Q: What chemical problem does this site pose?

A: The target, a carrier domain-containing protein from an unclassified Azospirillum, presents greasy helix and loop side chains interspersed with acidic ones. A binder has to cover the hydrophobic surface while accommodating those negative charges. All structures and outcomes here are model predictions, untested by experiment.

Q: The target sequence is: MIVTQLVATVLKVEPSSVTSETSMKTTPEWDSLRHMELILAIEDRFGLILDGDEIACMTTVGSIHDVLRLKGVMQ

The starting nanobody, our initial reference, is: QVQLQESGGGLVQAGGSLRLSCAASGTISDMKFLGWYRQAPGKERELVAGILDRVIIAYADSVKSRFTISRDNAKNTVYLQMNSLKPEDTAVYYCAARERGVRGGMYWGQGTQVTVSS

This is the structural model for those sequences.
């Protein structure tokens, strides 16, 4: 799964530890700095422009999927 | 294309301060991302401070409270104020910027050396 792989790479955690419920609140590696890097990586990988409201919602792997689906780049 | 040029590096004693500047050849006010990375010998380049979408500012834990990123949009310049420097801060510091848009990647400066002696 591309999003899971991307998150694991940016956060430098095992891919097997990343689930749809993985969140900034519960994942110490997912701090503000890593969030910044993750947003940049997502925009690059999917060819997107994300606005502030979208970025603010993208605090879990599940909500990342939701935003990507709404923008038409994921099922 | 935006060109970035860092200045302000040098040799400083531990506990000292430096202010790095990054002059951009174009407008920085609408950049998606402005940031400072560093690369110490034998280590990977790491982000130490960044501004995302003009409003989100974050710092690496190792520099938090000691470093401050800022910008002057009129001068198209990004700054990194580095206080209470430690030998562990020794690195080449790179300015980076990304334009708003889908394809362009990151623009990088050539880097400026910061050396902190004990």
């Amino acid at each position: 799964m591309i999003v899971t792989q991307l998150v694991a790479t940016v956060l430098k955690v095992e891919p097997s530890s990343v689930t749809s419920e993985t969140s900034m609140k519960t994942t110490p590696e997912w701090d503000s700095l890593r969030h910044m890097e993750l947003i940049l990586a997502i925009e690059d990988r999917f060819g997107l422009i994300l606005d502030g409201d979208e970025i603010a919602c993208m605090t879990t792997v599940g909500s990342i999927h939701d935003v990507l689906r709404l923008k038409g780049v994921m099922q | 294309q935006v060109q970035l040029q860092e200045s302000g590096g040098g040799l400083v004693q531990a506990g000292g301060s430096l202010r790095l500047s990054c002059a951009a050849s174009g407008t920085i006010s609408d950049m998606k991302f402005l940031g400072w990375y560093r690369q110490a010998p034998g280590k990977e380049r790491e982000l130490v401070a960044g501004i995302l979408d003009r409003v989100i500012i974050a710092y690496a834990d190792s520099v938090k409270s000691r470093f401050t990123i800022s910008r002057d949009n009129a001068k198209n310049t990004v700054y990194l104020q580095m206080n209470s420097l430690k030998p562990e801060d020794t690195a080449v510091y790179y300015c980076a910027a990304r334009e708003r848009g889908v394809r362009g990647g990151m623009y990088w400066g050539q880097g400026t050396q910061v050396t902190v002696s004990s």

With each chain numbered sequentially, what does trial 1 do with glutamate in place of the binder's Phe33 and valine in place of Arg98?

A: It gives a far poorer predicted binder. In the reference, Phe33 in CDR1 rests on target Met36 and Leu40. Arg98 in CDR3 lies against Leu40, hydrogen-bonds to its backbone and forms a salt bridge with target Asp44. The variant has no reliable pose, and the two edits' effects cannot be separated.

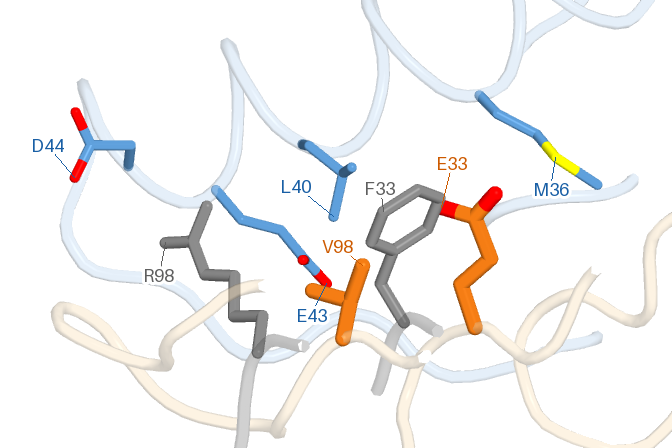
Glu33 and Val98 near target Met36, Leu40, Glu43 and Asp44, with old side chains gray, new ones orange and target residues blue. Here and below, any dashes link polar atoms that lie close in one sampled model; the text goes by what most predictions agree on, which may be fewer bonds.

Q: Trial 2 puts methionine in place of Gly101 and leucine in place of Val102, both in CDR3. What happens?

A: The modelled interaction gets stronger, making this the reference. Val102 lay against target Gly47; the longer leucine reaches Leu48 and Ile49, while binder Arg103 takes over Gly47. Met101, like the glycine, only grazes Ile49. Better hydrophobic coverage of this loop plausibly helps, though neither edit is isolated.

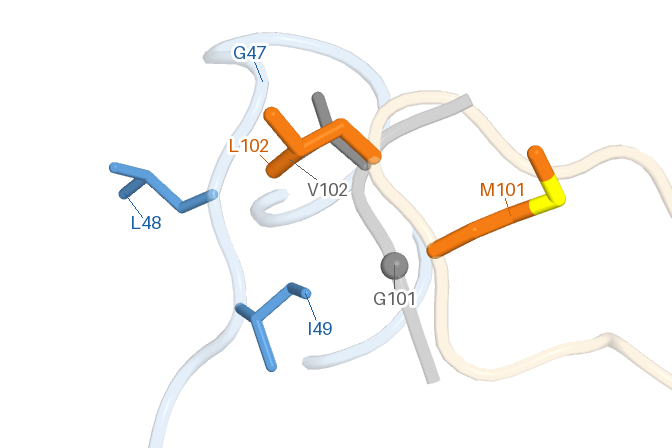
Met101 and Leu102 beside target Gly47, Leu48 and Ile49.

Q: And trial 3, with proline in place of Phe33 and lysine in place of Arg98?

A: The modelled interaction gets much weaker. No dependable pose emerges. Lysine retains the charge, but proline removes the aromatic cover over target Met36 and Leu40 and may distort CDR1.

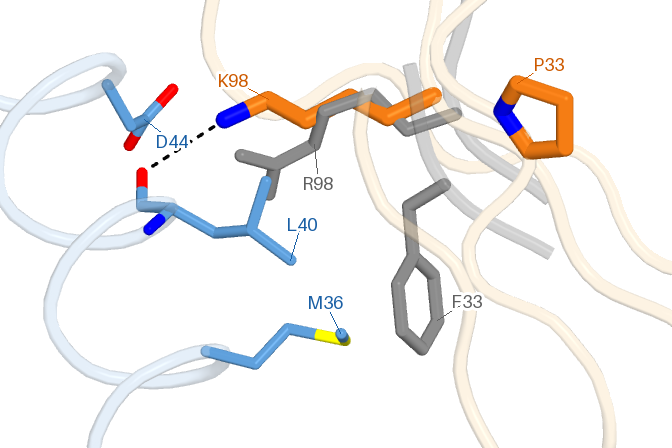
Pro33 and Lys98 near target Met36, Leu40 and Asp44.

Q: What about trial 4, with leucine in place of Ile56 in CDR2 and tyrosine in place of Arg98?

A: This is a much poorer predicted binder. Leu56, like isoleucine, merely brushes target Met36. Tyr98 still meets Leu40 but loses the backbone hydrogen bond, and binder Leu102 and Arg103 leave the target loop, suggesting that CDR3 is unsettled.

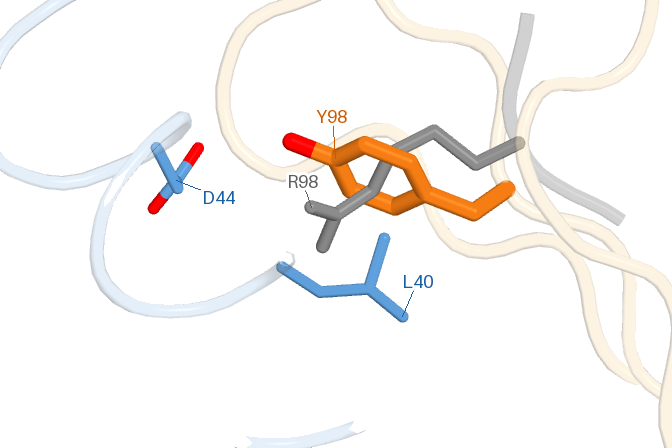
Tyr98 beside target Leu40 and Asp44.

Q: Trial 5 has only aspartate in place of Phe33. How does it fare?

A: The modelled interaction weakens sharply. This edit alone leaves no trustworthy pose. A short, charged side chain is presumably ill suited to covering target Met36 and Leu40, especially near acidic Glu43.

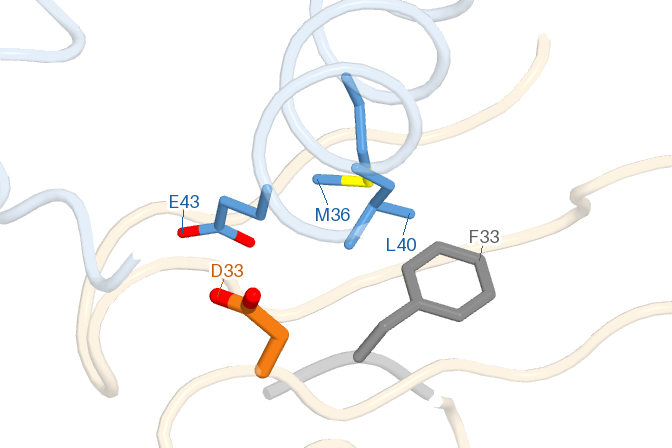
Asp33 near target Met36, Leu40 and Glu43.

Q: In trial 6, what follows from tyrosine in place of Phe33 and phenylalanine in place of Met106 in CDR3?

A: The result is a poorer predicted binder. Tyr33 keeps both hydrophobic partners, Phe106 settles on target Leu40, which methionine hardly reached, and binder Ile56 gains target Ile55. However, Arg98 stops packing against Leu40, and the binder's framework Glu44 loses a salt bridge to target Lys12. Crowding around Leu40 is one possible cause.

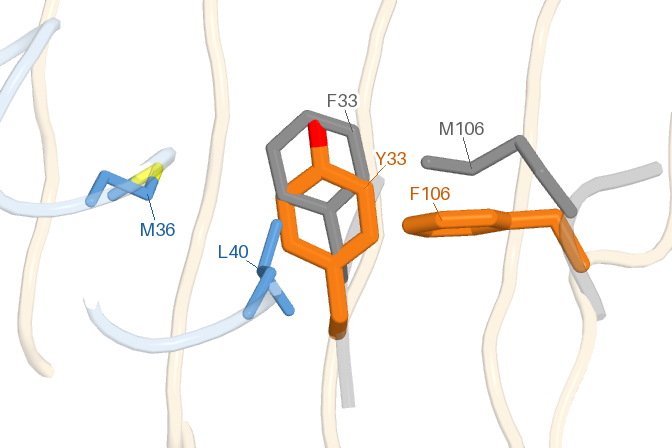
Tyr33 and Phe106 by target Met36 and Leu40.

Q: Trial 7 combines tyrosine in place of Arg98 with serine in place of Leu102. What changes?

A: The modelled interaction gets far weaker. Tyr98 touches target Leu40 and trades the backbone hydrogen bond for one to Asp44. Small, polar Ser102 finds no lasting partner, giving up Leu48 and Ile49. Binder Leu52 and Arg103 also lose target Ile39 and Gly47, respectively.

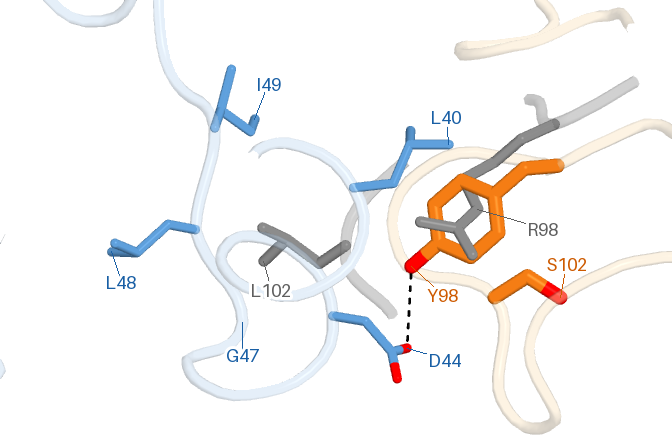
Tyr98 and Ser102 with target Leu40, Asp44, Gly47, Leu48 and Ile49.

Q: What does serine in place of Asp53, in CDR2, do in trial 8?

A: It makes a poorer predicted binder. Either residue only skims target Leu50 and Ile55, and binder Arg103 loses Gly47. The local contacts don't explain the decline.

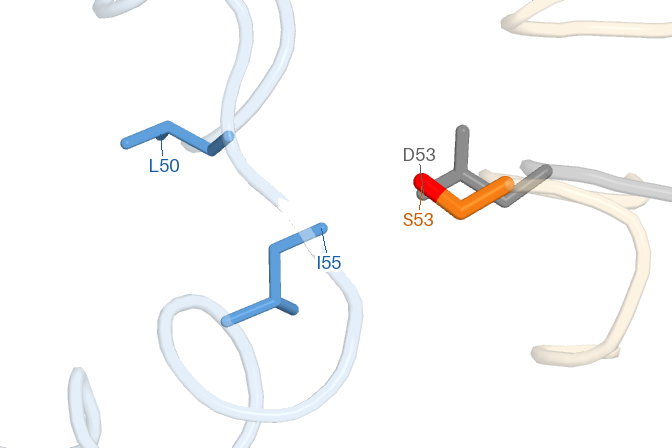
Ser53 near target Leu50 and Ile55.

Q: And arginine in place of Lys32 in CDR1, with asparagine in place of Arg103, in trial 9?

A: The modelled interaction gets weaker. Arg32 keeps lysine's salt bridge to target Glu43 and hydrogen bond to the Leu50 backbone, but not its packing against Glu43. Asn103 scarcely reaches Gly47, while binder Leu52 and Leu102 lose target Ile39 and Ile49. Removing a positive charge beside an acidic surface may contribute.

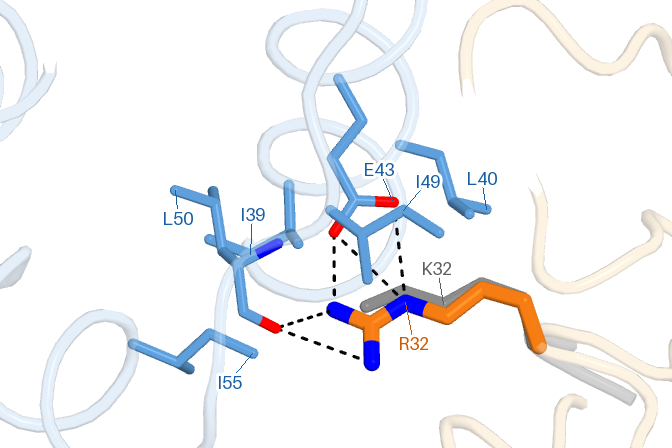
Arg32 among target Ile39, Leu40, Glu43, Ile49, Leu50 and Ile55.

Q: Trial 10 puts histidine in place of Ala58 in CDR2 and isoleucine in place of Leu102. How does that compare?

A: It is a far poorer predicted binder. His58 keeps alanine's contacts with target Ser32 and Leu33, adding Met36 and a hydrogen bond to Ser32. Ile102 swaps Leu48 for Gly47, and binder Arg103 bonds to the target's Arg45 backbone. These gains don't account for the outcome; histidine may be too bulky here.

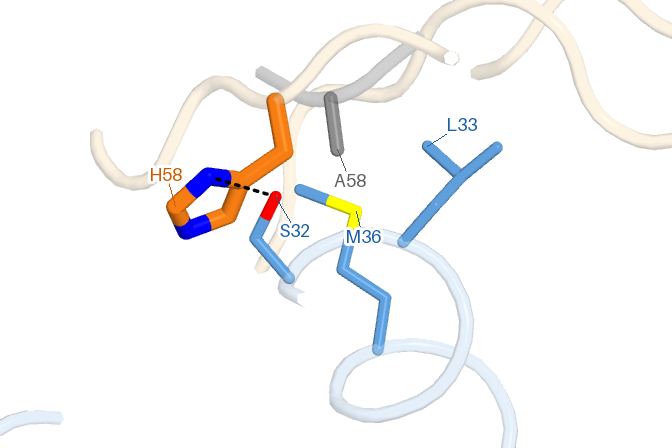
His58 against target Ser32, Leu33 and Met36.

Q: What of trial 11, with tryptophan in place of Ala58 and leucine in place of Arg98?

A: Again the modelled interaction is much weaker. The pose cannot be established. Tryptophan may not fit where alanine nestled against the helix, and leucine's side chain cannot hydrogen-bond to the target's Leu40 backbone. Either could be responsible.

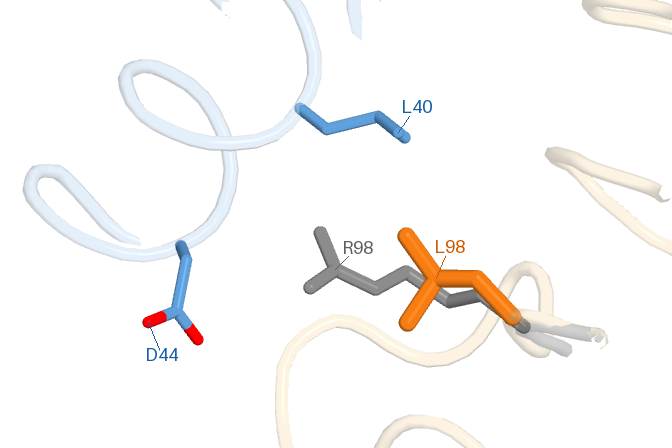
Leu98 near target Leu40 and Asp44, with the variant laid onto the reference's pose.

Q: Trial 12 has phenylalanine in place of Ile56 and alanine in place of Gly104 in CDR3. What results?

A: A better predicted binder, which becomes the reference. Ile56 only brushed target Met36, whereas Phe56 lies on Gly52 and Ile55. Binder Leu52 and Asp53 also reach Ile55, and Asp53 hydrogen-bonds to the target's Gly52 backbone. Ala104, like glycine, hardly meets Asp44. The ring seems to cover spare hydrophobic surface, though alanine could also help by stiffening CDR3.

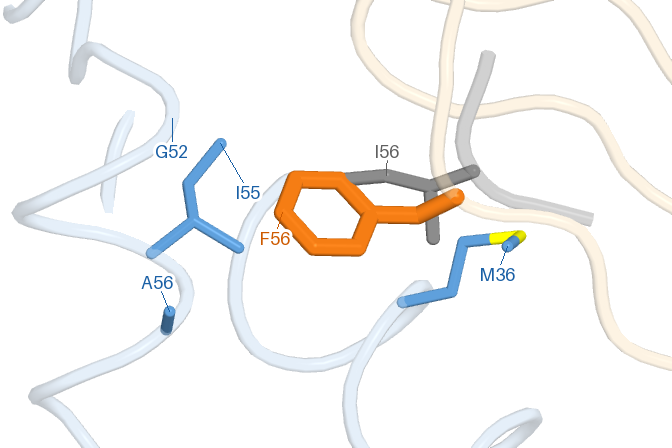
Phe56 with target Met36, Gly52, Ile55 and Ala56.

Q: What about arginine in place of Lys32 by itself, in trial 13?

A: The modelled interaction gets stronger, and this is now the reference. Arg32 preserves the bonds to target Glu43 and Leu50, and packs against Ile49 instead of Glu43. Binder Val55 gains target Gly52 and Ile55, and Phe56 gains His35. Binder Leu52 loses Ile39 and Ile55, and Asp53 its hydrogen bond. Arginine's reach may suit this arrangement; trial 9 differed at binder positions 56, 103 and 104.

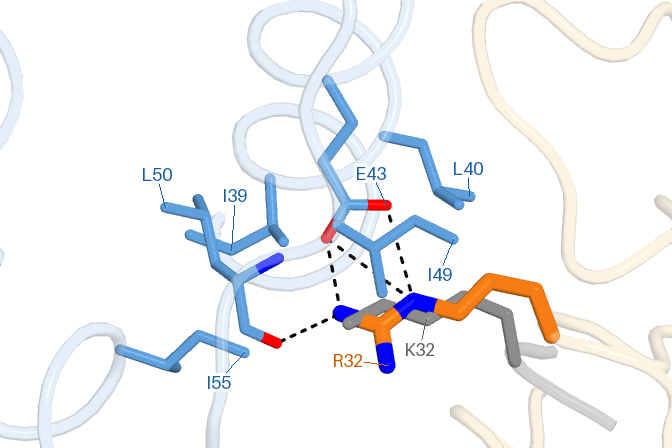
Arg32 with target Ile39, Leu40, Glu43, Ile49, Leu50 and Ile55.

Q: Trial 14 puts glutamate in place of both Phe33 and Arg98. What is the effect?

A: The variant is a much poorer predicted binder. It has no credible pose. Two acids replace the residues covering target Leu40, and Asp44 nearby probably repels them.

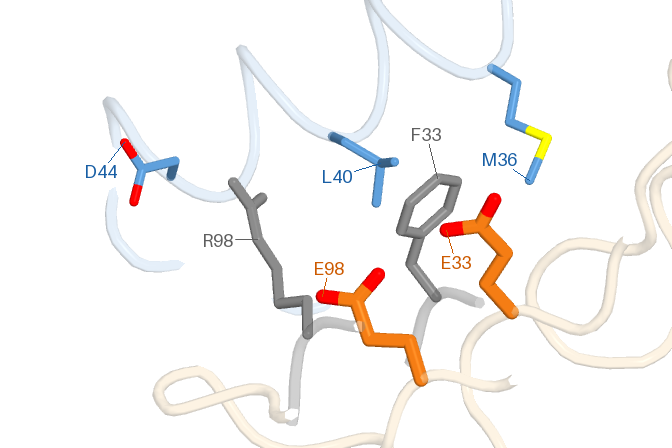
Glu33 and Glu98 near target Met36, Leu40 and Asp44.

Q: And trial 15, with just lysine in place of Arg98?

A: The modelled interaction is essentially unchanged, so the reference stays. Lys98 exchanges arginine's contacts with target Leu40 for a salt bridge to Asp44, and binder Leu52 regains Ile39. Positive charge appears sufficient here, which points to proline as the likelier problem in trial 3.

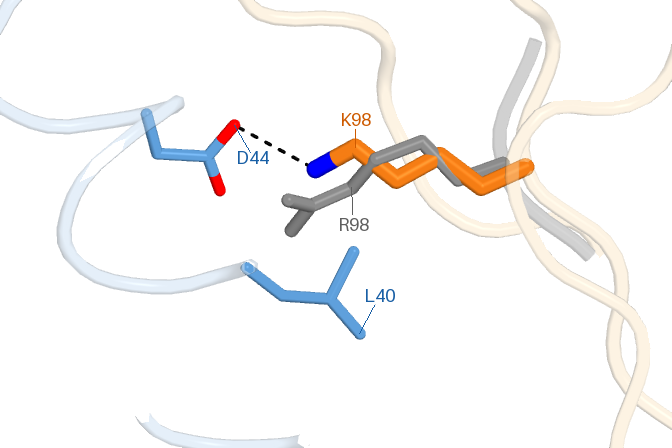
Lys98 beside target Leu40 and Asp44.

Q: How does trial 16 go, with proline in place of Leu102?

A: It is about as good a predicted binder, and the reference is retained. Pro102 sits on target Gly47 rather than Leu48 and Ile49. Leucine's contacts thus look dispensable, perhaps because proline's rigidity compensates.

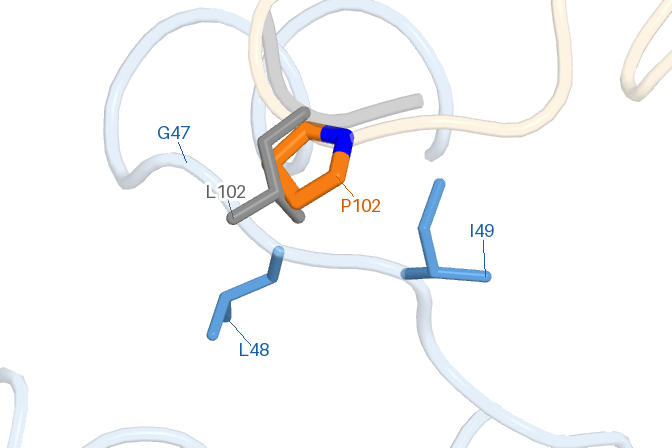
Pro102 by target Gly47, Leu48 and Ile49.

Q: Trial 17 has tyrosine in place of Arg32. What happens?

A: The modelled interaction gets far weaker. Tyr32 keeps target Ile49 and the Leu50 backbone bond and lies against Glu43, but a neutral hydrogen bond replaces the salt bridge. CDR2 contacts shift too: binder Val55 lets go, and Leu52 trades target Leu40 for Ile39 and Ile55. The lost charge is the likeliest cause.

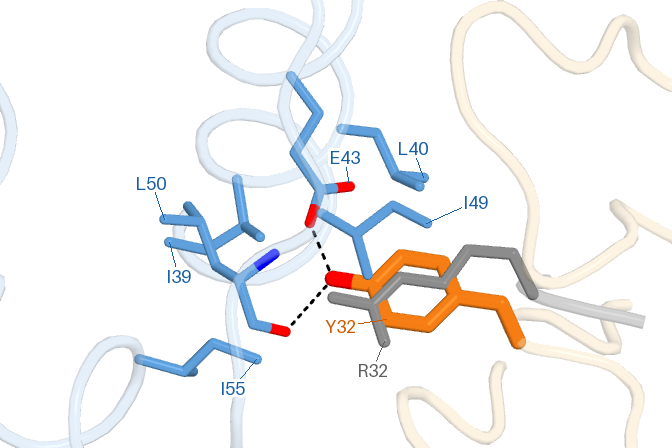
Tyr32 among target Ile39, Leu40, Glu43, Ile49, Leu50 and Ile55.

Q: Which design is best overall?

A: That of trial 13, carrying Arg32, Phe56, Met101, Leu102 and Ala104. It is a far better predicted binder than the start, with a confidently modelled interface.

Its sequence is: QVQLQESGGGLVQAGGSLRLSCAASGTISDMRFLGWYRQAPGKERELVAGILDRVFIAYADSVKSRFTISRDNAKNTVYLQMNSLKPEDTAVYYCAARERMLRAGMYWGQGTQVTVSS

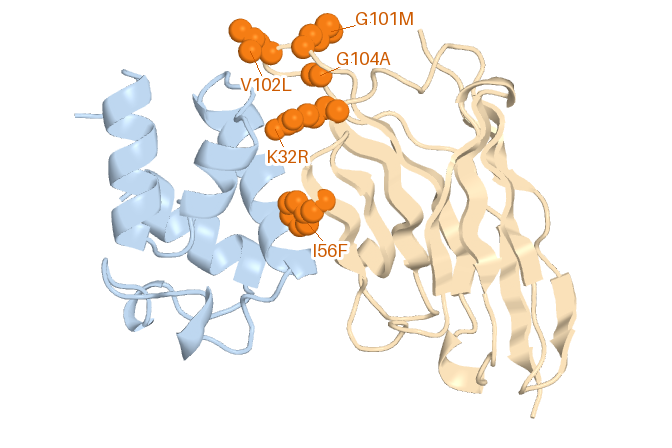
The final complex, target pale blue and binder pale orange, with side chains that differ from the start as orange spheres.

Q: What does this target want from a binder?

A: The predictions favor a hydrophobic center flanked by positive charges. Binder Phe33 and Leu52 cover target Met36 and Leu40, Phe56 meets His35 and Met36, and framework Leu47 rests on Leu33 and Glu37. Binder position 32 suits a cation facing Glu43, preferably arginine in the final setting, and position 98 accepts arginine or lysine. Leucine or proline serves at 102, beside the target loop.

They disfavor acid at binder position 33, tyrosine at 32 and serine at 53. From combined edits only, they also suggest avoiding proline at 33, bulk at 58, and loss of the positive charge at 98 or 103.